Variants of a minibinder against molybdopterin synthase

The target was the catalytic subunit of molybdopterin synthase from Chloroflexota, an enzyme of molybdenum cofactor biosynthesis.

Target sequence: MVEPFVITTEPLDPAPLVAAVQTPNDGAVVTFSGVVRNHFGGRPTAFLVYEAYTEMAVPVLRQIADEARVRWPIGRVCVHHRVGRLEIGETAVLVVVAAPHRDAAFAAAAYIMDRIKEIAPIWKQEHWADGEAEWRE

Starting binder, 69 residues: SIADRAEVEALRMAGDTLKVFYELDGTYYKVRYEAPPEERARLRELAERSRAGTISQEELRAVLREVLQ

The site on the target included one helical stretch (Glu55, Met56, Pro59, Val60 and Gln63) and another (Lys117, Glu118 and Ile119) that led into the loop residues Ala120 and Pro121. Strands contributed Glu51, Trp123, Trp135 and Arg136, and other loop segments added Tyr53 and Glu137. The binder faced this surface with three strands and an arginine from its helix.

All structures and outcomes described here were predicted by a structural model, and none was verified by measurement. Each design was built on the best one so far, called the baseline, and compared with it.

Design 1. The swap was Tyr28 to Trp, in the binder's third strand. The tyrosine had rested on the target's Met56, Pro59 and Val60, with a backbone hydrogen bond to Gln63. Applied to this binder, the swap was predicted to be detrimental to binding. The model could no longer place the binder reliably, so no new contacts could be assigned. The larger indole ring may have fitted poorly against the target helix. The starting binder remained the baseline.

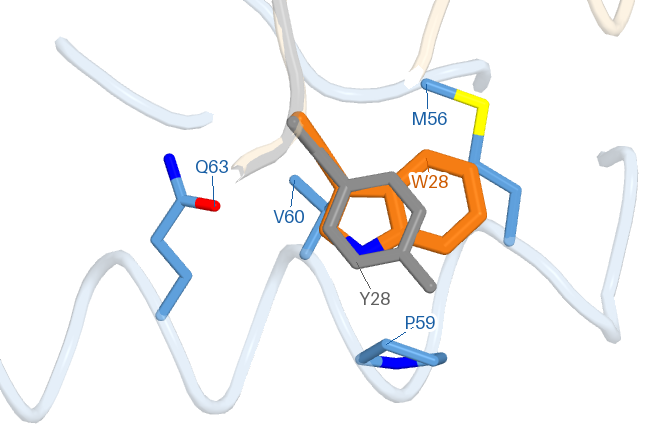
Binder Tyr28 to Trp, with the old side chain in gray, the new one in orange, and target Met56, Pro59, Val60 and Gln63 in blue. These views use one predicted model apiece and draw its polar contacts as dashes; the description keeps to bonds found in a majority of the models.

Design 2. Arg51 to Asn changed a residue in the binder's helix that had formed a salt bridge with target Glu51. Predicted affinity, with the baseline as reference, was about maintained. The asparagine made no lasting contact, and binder Phe21 and Lys30 lost their packing against target Ala120 and Glu118, respectively. Binder Arg12, however, took over the salt bridge to Glu51, which may have made up for the losses. The swap was not kept.

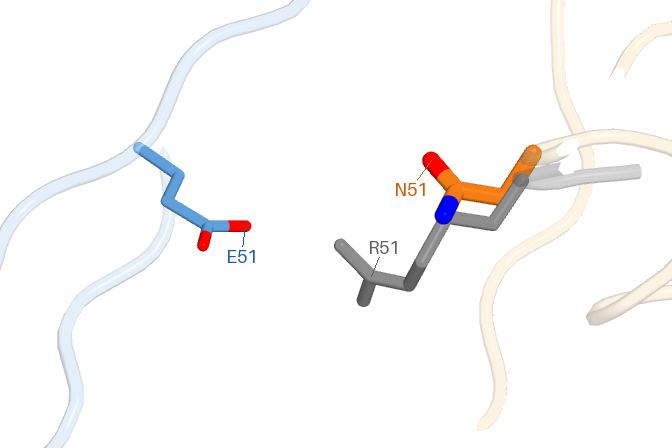
Binder Arg51 to Asn, shown with target Glu51.

Design 3. Three swaps came together: Ala14 to Ser in the first strand, and Tyr28 to Arg and Lys30 to Ala in the third. Ala14 had grazed target Trp135, and Tyr28 had covered target Met56, Pro59 and Val60. Lys30 had hydrogen-bonded to the backbone of target Lys117 and Glu118 while lying against Glu118 and Ile119. With these swaps, the binder likely ranked alongside the baseline. Ser14 touched target Arg136, Arg28 kept the tyrosine's contacts except Met56, and Ala30 touched only Ile119. Binder Lys19 picked up the bonds to the target backbone and formed a salt bridge with Glu137, while binder Glu9 lost contact with target Tyr53. Gains and losses may have cancelled, and the baseline stood.

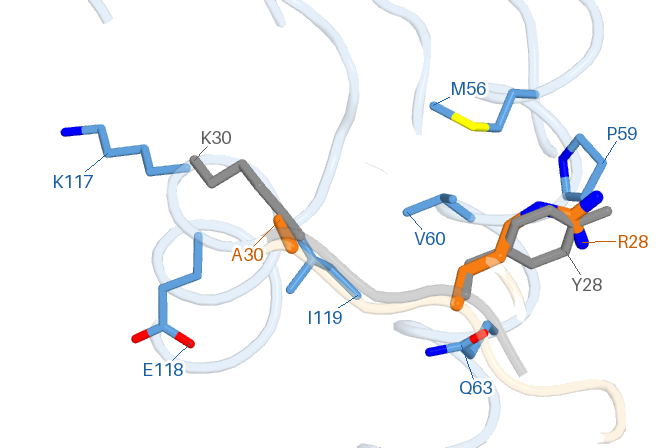
Binder Tyr28 to Arg and Lys30 to Ala, with target Met56, Pro59, Val60, Gln63 and Lys117 through Ile119.

Design 4. Lys30 to Ala was made alone, removing the long side chain that had reached target Lys117, Glu118 and Ile119. The swap was predicted to be highly beneficial for binding the target. Ala30 sat against Ile119, and binder Lys19 gave up packing on target Glu137 to bond with the backbone of Lys117 and Glu118. Binder Ala14 also gained contact with target Arg136. A methyl group probably suited the hydrophobic Ile119 better than a bulky, charged side chain, especially as another lysine could satisfy the backbone carbonyls. By comparison, the other two swaps in design 3 appeared to have jointly erased this benefit. This design became the baseline.

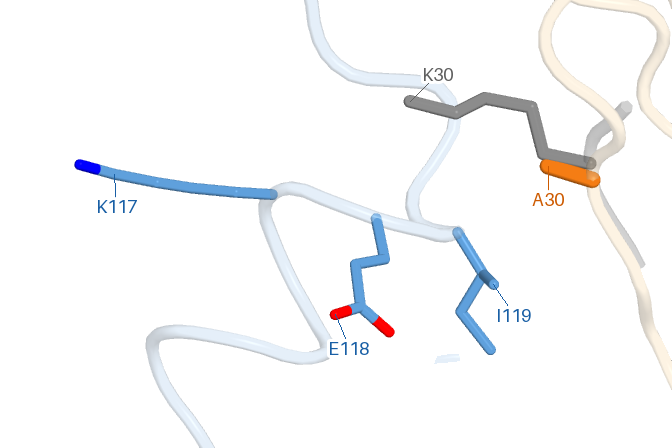
Binder Lys30 to Ala beside target Lys117, Glu118 and Ile119.

Design 5. Arg12 to His altered a first-strand residue that had leaned on target Trp123. Following the swap, the computed affinity for the target increased over the baseline. His12 touched both Trp123 and Trp135 of the target and hydrogen-bonded to the backbone of Arg136. Its compact ring probably suited this spot because it could meet the tryptophans and offer a polar nitrogen to the main chain in little space. His12 was carried forward with Ala30 as the new baseline.

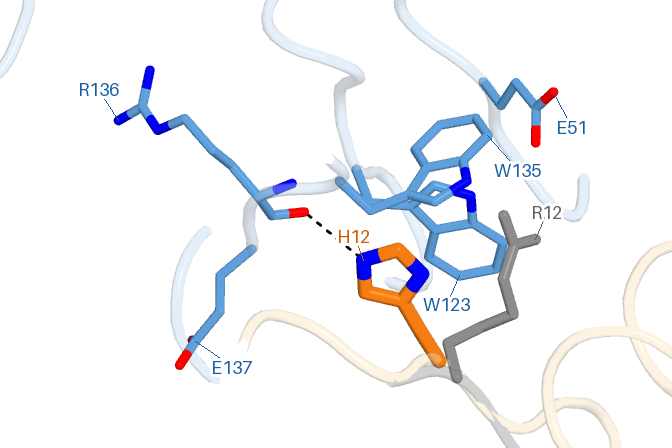
Binder Arg12 to His among target Glu51, Trp123, Trp135, Arg136 and Glu137.

Design 6. The swaps were Tyr29 to Val and Arg32 to Asn in the third strand, and Arg51 to Tyr in the helix. Tyr29 had only brushed target Met56. Arg32 had formed a salt bridge with target Glu137, and Arg51 had paired with target Glu51 while touching Trp135. With these swaps, the binder likely ranked far below the baseline. Val29 stayed at the margin, Asn32 had no stable partner, and Tyr51 lay against target Trp123. Binder Ala14 gained target Trp135, but binder His12 lost its backbone bond. Removing both salt bridges along with that bond was a plausible cause, though no single swap could be blamed. None was kept.

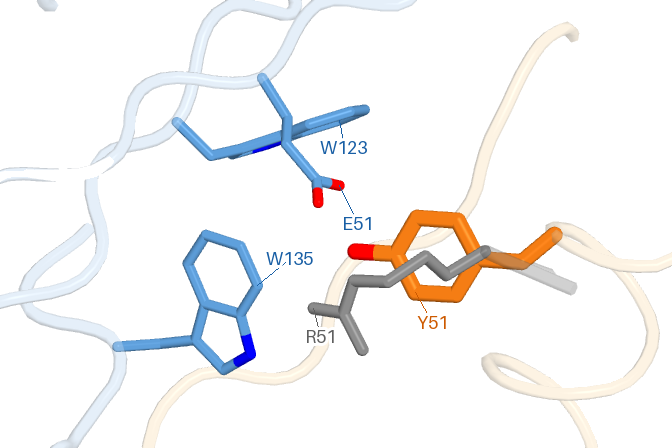
Binder Arg51 to Tyr, with target Glu51, Trp123 and Trp135.

Design 7. His12 to Arg and Ala14 to Glu were combined with Phe21 to Ile, in the second strand. His12 had engaged the target's two tryptophans and Arg136, and Ala14 had touched target Arg136 and Glu137. Phe21 had spanned target Met56, Ile119, Ala120, Pro121 and Trp123. The combination was predicted to be strongly detrimental to binding. Arg12 touched Trp123 and bonded to the backbone of target Ile122, Glu14 retained only the like-charged Glu137, and Ile21 reached only Ile119. Despite some new packing elsewhere, binder Glu9 lost target Tyr53 and binder Tyr28 lost Met56. Isoleucine probably could not cover the hydrophobic patch as the flat ring had, although its effect was not isolated. The baseline was unchanged.

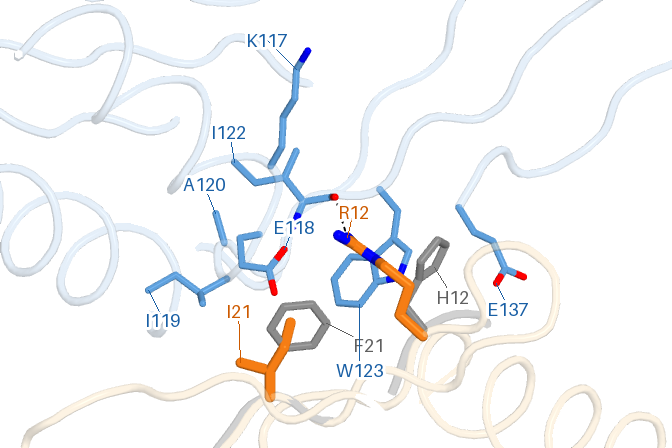
Binder His12 to Arg and Phe21 to Ile, with the old binder laid onto the new pose, near target residues including Ile119, Ala120, Ile122 and Trp123.

Design 8. This design carried Glu9 to Gln and Ala14 to Gln in the first strand, and Tyr22 to Phe in the second. Glu9 had hydrogen-bonded to target Tyr53 and rested against Tyr53 and Met56. Ala14 had met target Arg136 and Glu137, and Tyr22 had skimmed Met56. Modelled affinity decreased sharply relative to the baseline. Gln9 kept the packing without the hydrogen bond, Gln14 added a bond to the Glu137 backbone, and Phe22 remained peripheral. Elsewhere, binder His12, Lys19 and Arg32 lost their polar links to target Arg136, Glu118 and Glu137, respectively. The new bond apparently did not offset this wider disturbance, and the swaps were dropped.

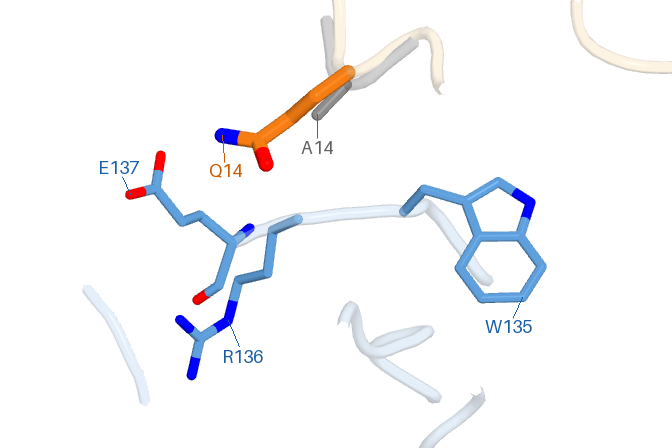
Binder Ala14 to Gln next to target Trp135, Arg136 and Glu137.

Design 9. The swaps were His12 to Ile, Lys19 to His and Arg51 to Tyr. His12 had contacted target Trp123, Trp135 and Arg136. Lys19, in the second strand, had bonded to the backbone of target Lys117 and Glu118, and Arg51 had met target Glu51 and Trp135. The resulting binder likely ranked far below the baseline. Ile12 touched only Trp123, His19 bonded to target Glu137 instead, and Tyr51 made a hydrogen bond to Glu51 in place of the salt bridge. Binder Arg32 reached the Lys117 backbone, but binder Phe21 lost Trp123. Thinner coverage of the tryptophans and loss of the earlier backbone bonds may both have contributed. The baseline stayed.

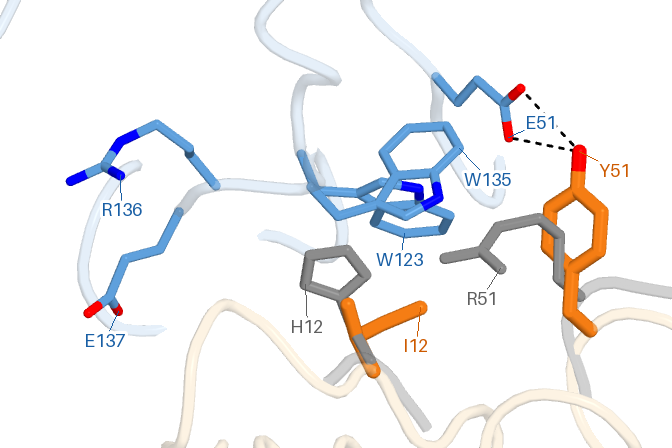
Binder His12 to Ile and Arg51 to Tyr, with target Glu51, Trp123 and Trp135 through Glu137.

Design 10. Met13 to Ile changed a first-strand residue that had made only glancing contact with target Trp135. Applied to this binder, the swap was predicted to be neutral for binding. The isoleucine was just as marginal, which suggested that this side chain contributed little to the interface. Met13 was retained.

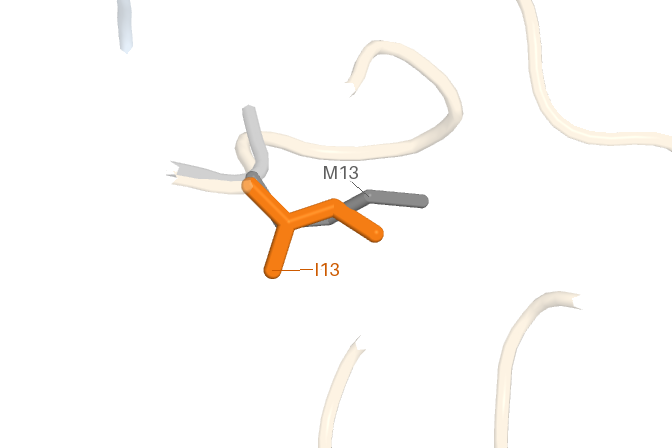
Binder Met13 to Ile, with no target residue close enough to be drawn.

Design 11. Ala14 to His replaced the methyl group that had rested on target Arg136 and Glu137. Expected affinity following the swap stayed near that of the baseline. The histidine lay against the same two residues and found no new partner. The position seemed to have room for a ring without profiting from it, and Ala14 stayed.

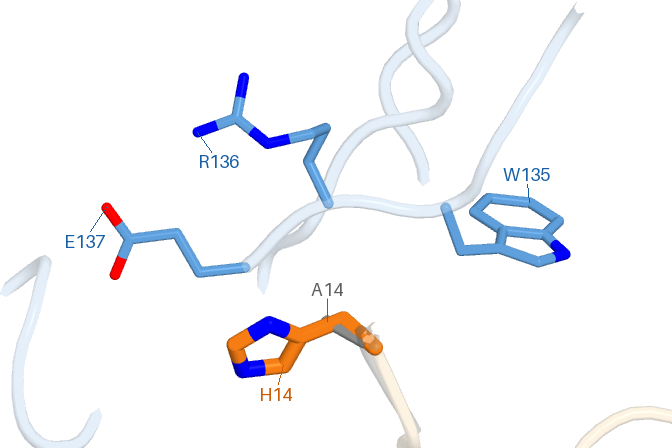
Binder Ala14 to His alongside target Trp135, Arg136 and Glu137.

Design 12. Glu9 to Trp, His12 to Phe and Ala30 to Ile were made together. On the target, Glu9 had contacted Tyr53 and Met56, His12 the tryptophans and the Arg136 backbone, and Ala30 just Ile119. With these swaps, the binder likely fell far behind the baseline. Trp9 spread over target Tyr53, Glu55 and Met56. Phe12 touched both tryptophans, Arg136 and Glu137 but could not make the hydrogen bond, and Ile30 still met Ile119. Binder Lys19 left the backbone of target Lys117 and Glu118 for Glu137, reversing the shift seen in design 4. The added bulk may have displaced useful polar contacts, though each swap's share was unknown. The baseline was kept.

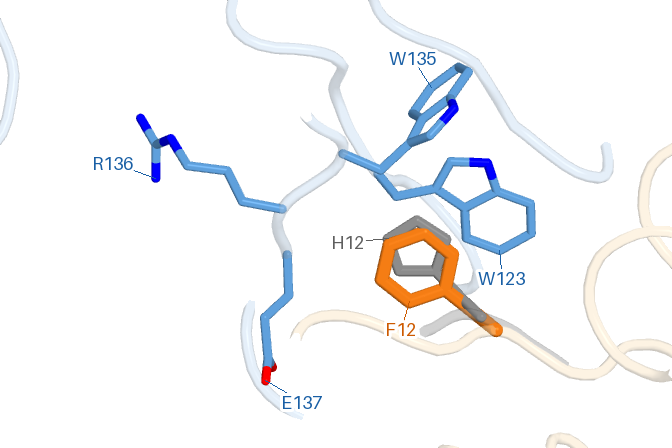
Binder His12 to Phe, with target Trp123, Trp135, Arg136 and Glu137.

Design 13. Glu9 to Lys reversed the charge of a residue that had hydrogen-bonded to target Tyr53 and lain across Tyr53 and Met56. The swap was predicted to be neutral for binding the target. Lys9 preserved the packing and exchanged the hydrogen bond for a salt bridge with target Glu55. The two polar contacts may have been of similar value, or neither may have mattered much beside the packing. The swap was not carried forward.

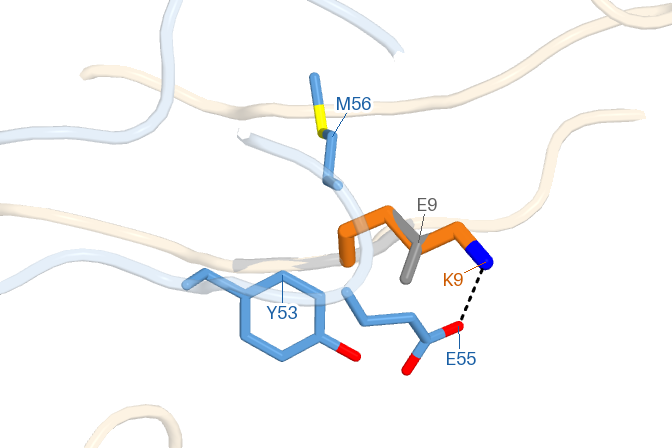
Binder Glu9 to Lys near target Tyr53, Glu55 and Met56.

Design 14. His12 to Tyr changed the ring that had touched target Trp123 and Trp135 and bonded to the Arg136 backbone. Predicted affinity, with the baseline as reference, decreased. Tyr12 kept all of those interactions and added packing against Arg136, so the contacts did not explain the result. Possibly the longer side chain made them with poorer geometry. His12 remained.

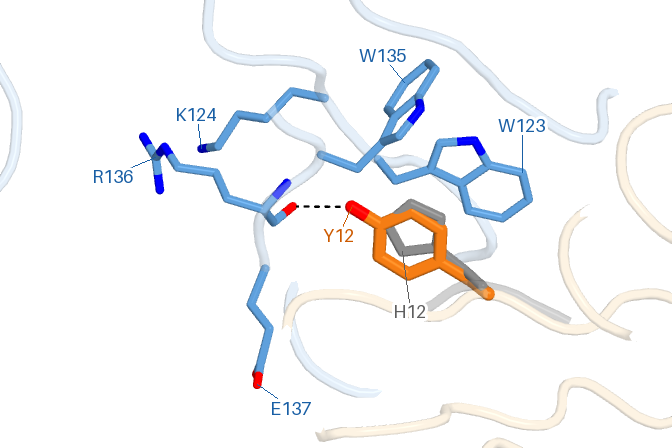
Binder His12 to Tyr among target Trp123, Lys124, Trp135, Arg136 and Glu137.

Design 15. Thr17 to Ser, in the second strand, accompanied Tyr28 to His and Ala30 to Leu. Thr17 had scarcely reached target Glu137, Tyr28 had lain along the target helix from Met56 to Gln63, and Ala30 had met target Ile119. With these swaps, the binder likely ranked far below the baseline. No dependable bound arrangement emerged from which to read contacts. A smaller, more polar ring at position 28 and renewed bulk at position 30 were both possible causes. The baseline did not change.

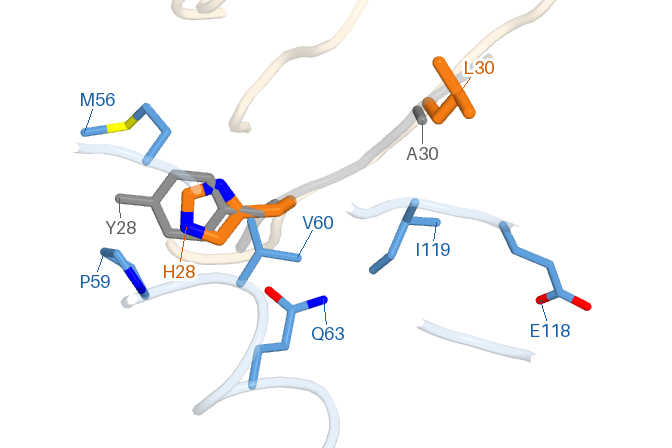
Binder Tyr28 to His and Ala30 to Leu, with target Met56, Pro59, Val60, Gln63, Glu118 and Ile119.

Design 16. The first strand received Glu7 to Arg, Glu9 to Tyr and Ala10 to Val. Glu7 had lacked a consistent partner, Glu9 had contacted target Tyr53 and Met56, and Ala10 had touched Tyr53. Together the swaps were predicted to be beneficial for binding. Arg7 formed a salt bridge with target Glu55. Tyr9 covered Tyr53, Glu55 and Met56 without the old hydrogen bond, and Val10 reached both Tyr53 and target Trp123. Better charge pairing and broader packing probably helped, with the bonds from binder His12 and Lys19 left intact, but no swap could be credited alone. This design became the baseline.

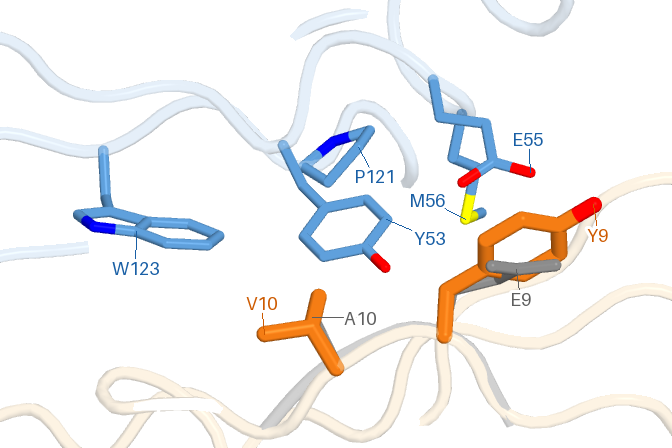
Binder Glu9 to Tyr and Ala10 to Val, with target Tyr53, Glu55, Met56, Pro121 and Trp123.

Design 17. Tyr29 to Gln altered a third-strand residue that had only brushed target Met56. Computed affinity following the swap was about the same as for the baseline. Gln29 made faint contact with target Met56 and Ile119, so the position probably lay too far from the main contacts for this change to matter. Tyr29 was retained.

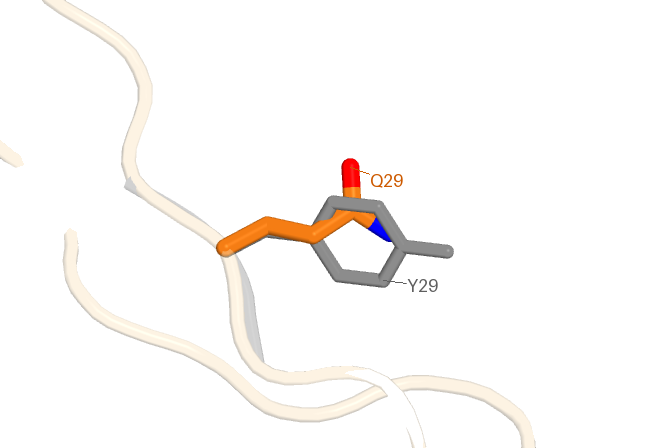
Binder Tyr29 to Gln, with no target residue near enough to be shown.

Design 16 was the best overall and was predicted to rank far above the starting binder, with a confidently modelled interface. It carried Glu7 to Arg, Glu9 to Tyr, Ala10 to Val, Arg12 to His and Lys30 to Ala.

Final sequence: SIADRARVYVLHMAGDTLKVFYELDGTYYAVRYEAPPEERARLRELAERSRAGTISQEELRAVLREVLQ

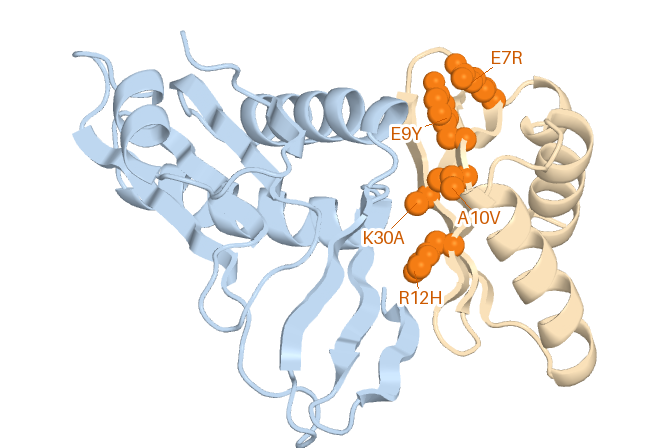
The whole final complex, with the target in pale blue, the binder in pale orange, and side chains that differ from the start as orange spheres.

The predictions favored a binder that covered the target's hydrophobic surface while keeping hydrogen bonds to its exposed backbone. Binder Phe21 supplied a flat ring over target Met56, Ile119 through Pro121, and Trp123, while binder Tyr28 covered the helix around Pro59. The best-supported preferences were at binder positions 30 and 12. At 30, a small alanine against target Ile119 left binder Lys19 to bond with the backbone of target Lys117 and Glu118. At 12, a compact, polar histidine met both target tryptophans and the Arg136 backbone.

Around these, the predictions favored binder Arg7, Tyr9 and Val10 as a group. Binder arginines 7, 32 and 51 faced target Glu55, Glu137 and Glu51, respectively, although Arg51 was dispensable when Arg12 could stand in. Binder positions 13, 14 and 29 tolerated the single swaps tried. The predictions argued against larger rings at positions 12 and 28 and, on the weaker evidence of combined swaps, against large aliphatic residues at 30 or giving up Phe21, Lys19 or several salt bridges at once. Extra contact was not enough to improve predicted binding when it came at the expense of the bonds to the target's backbone.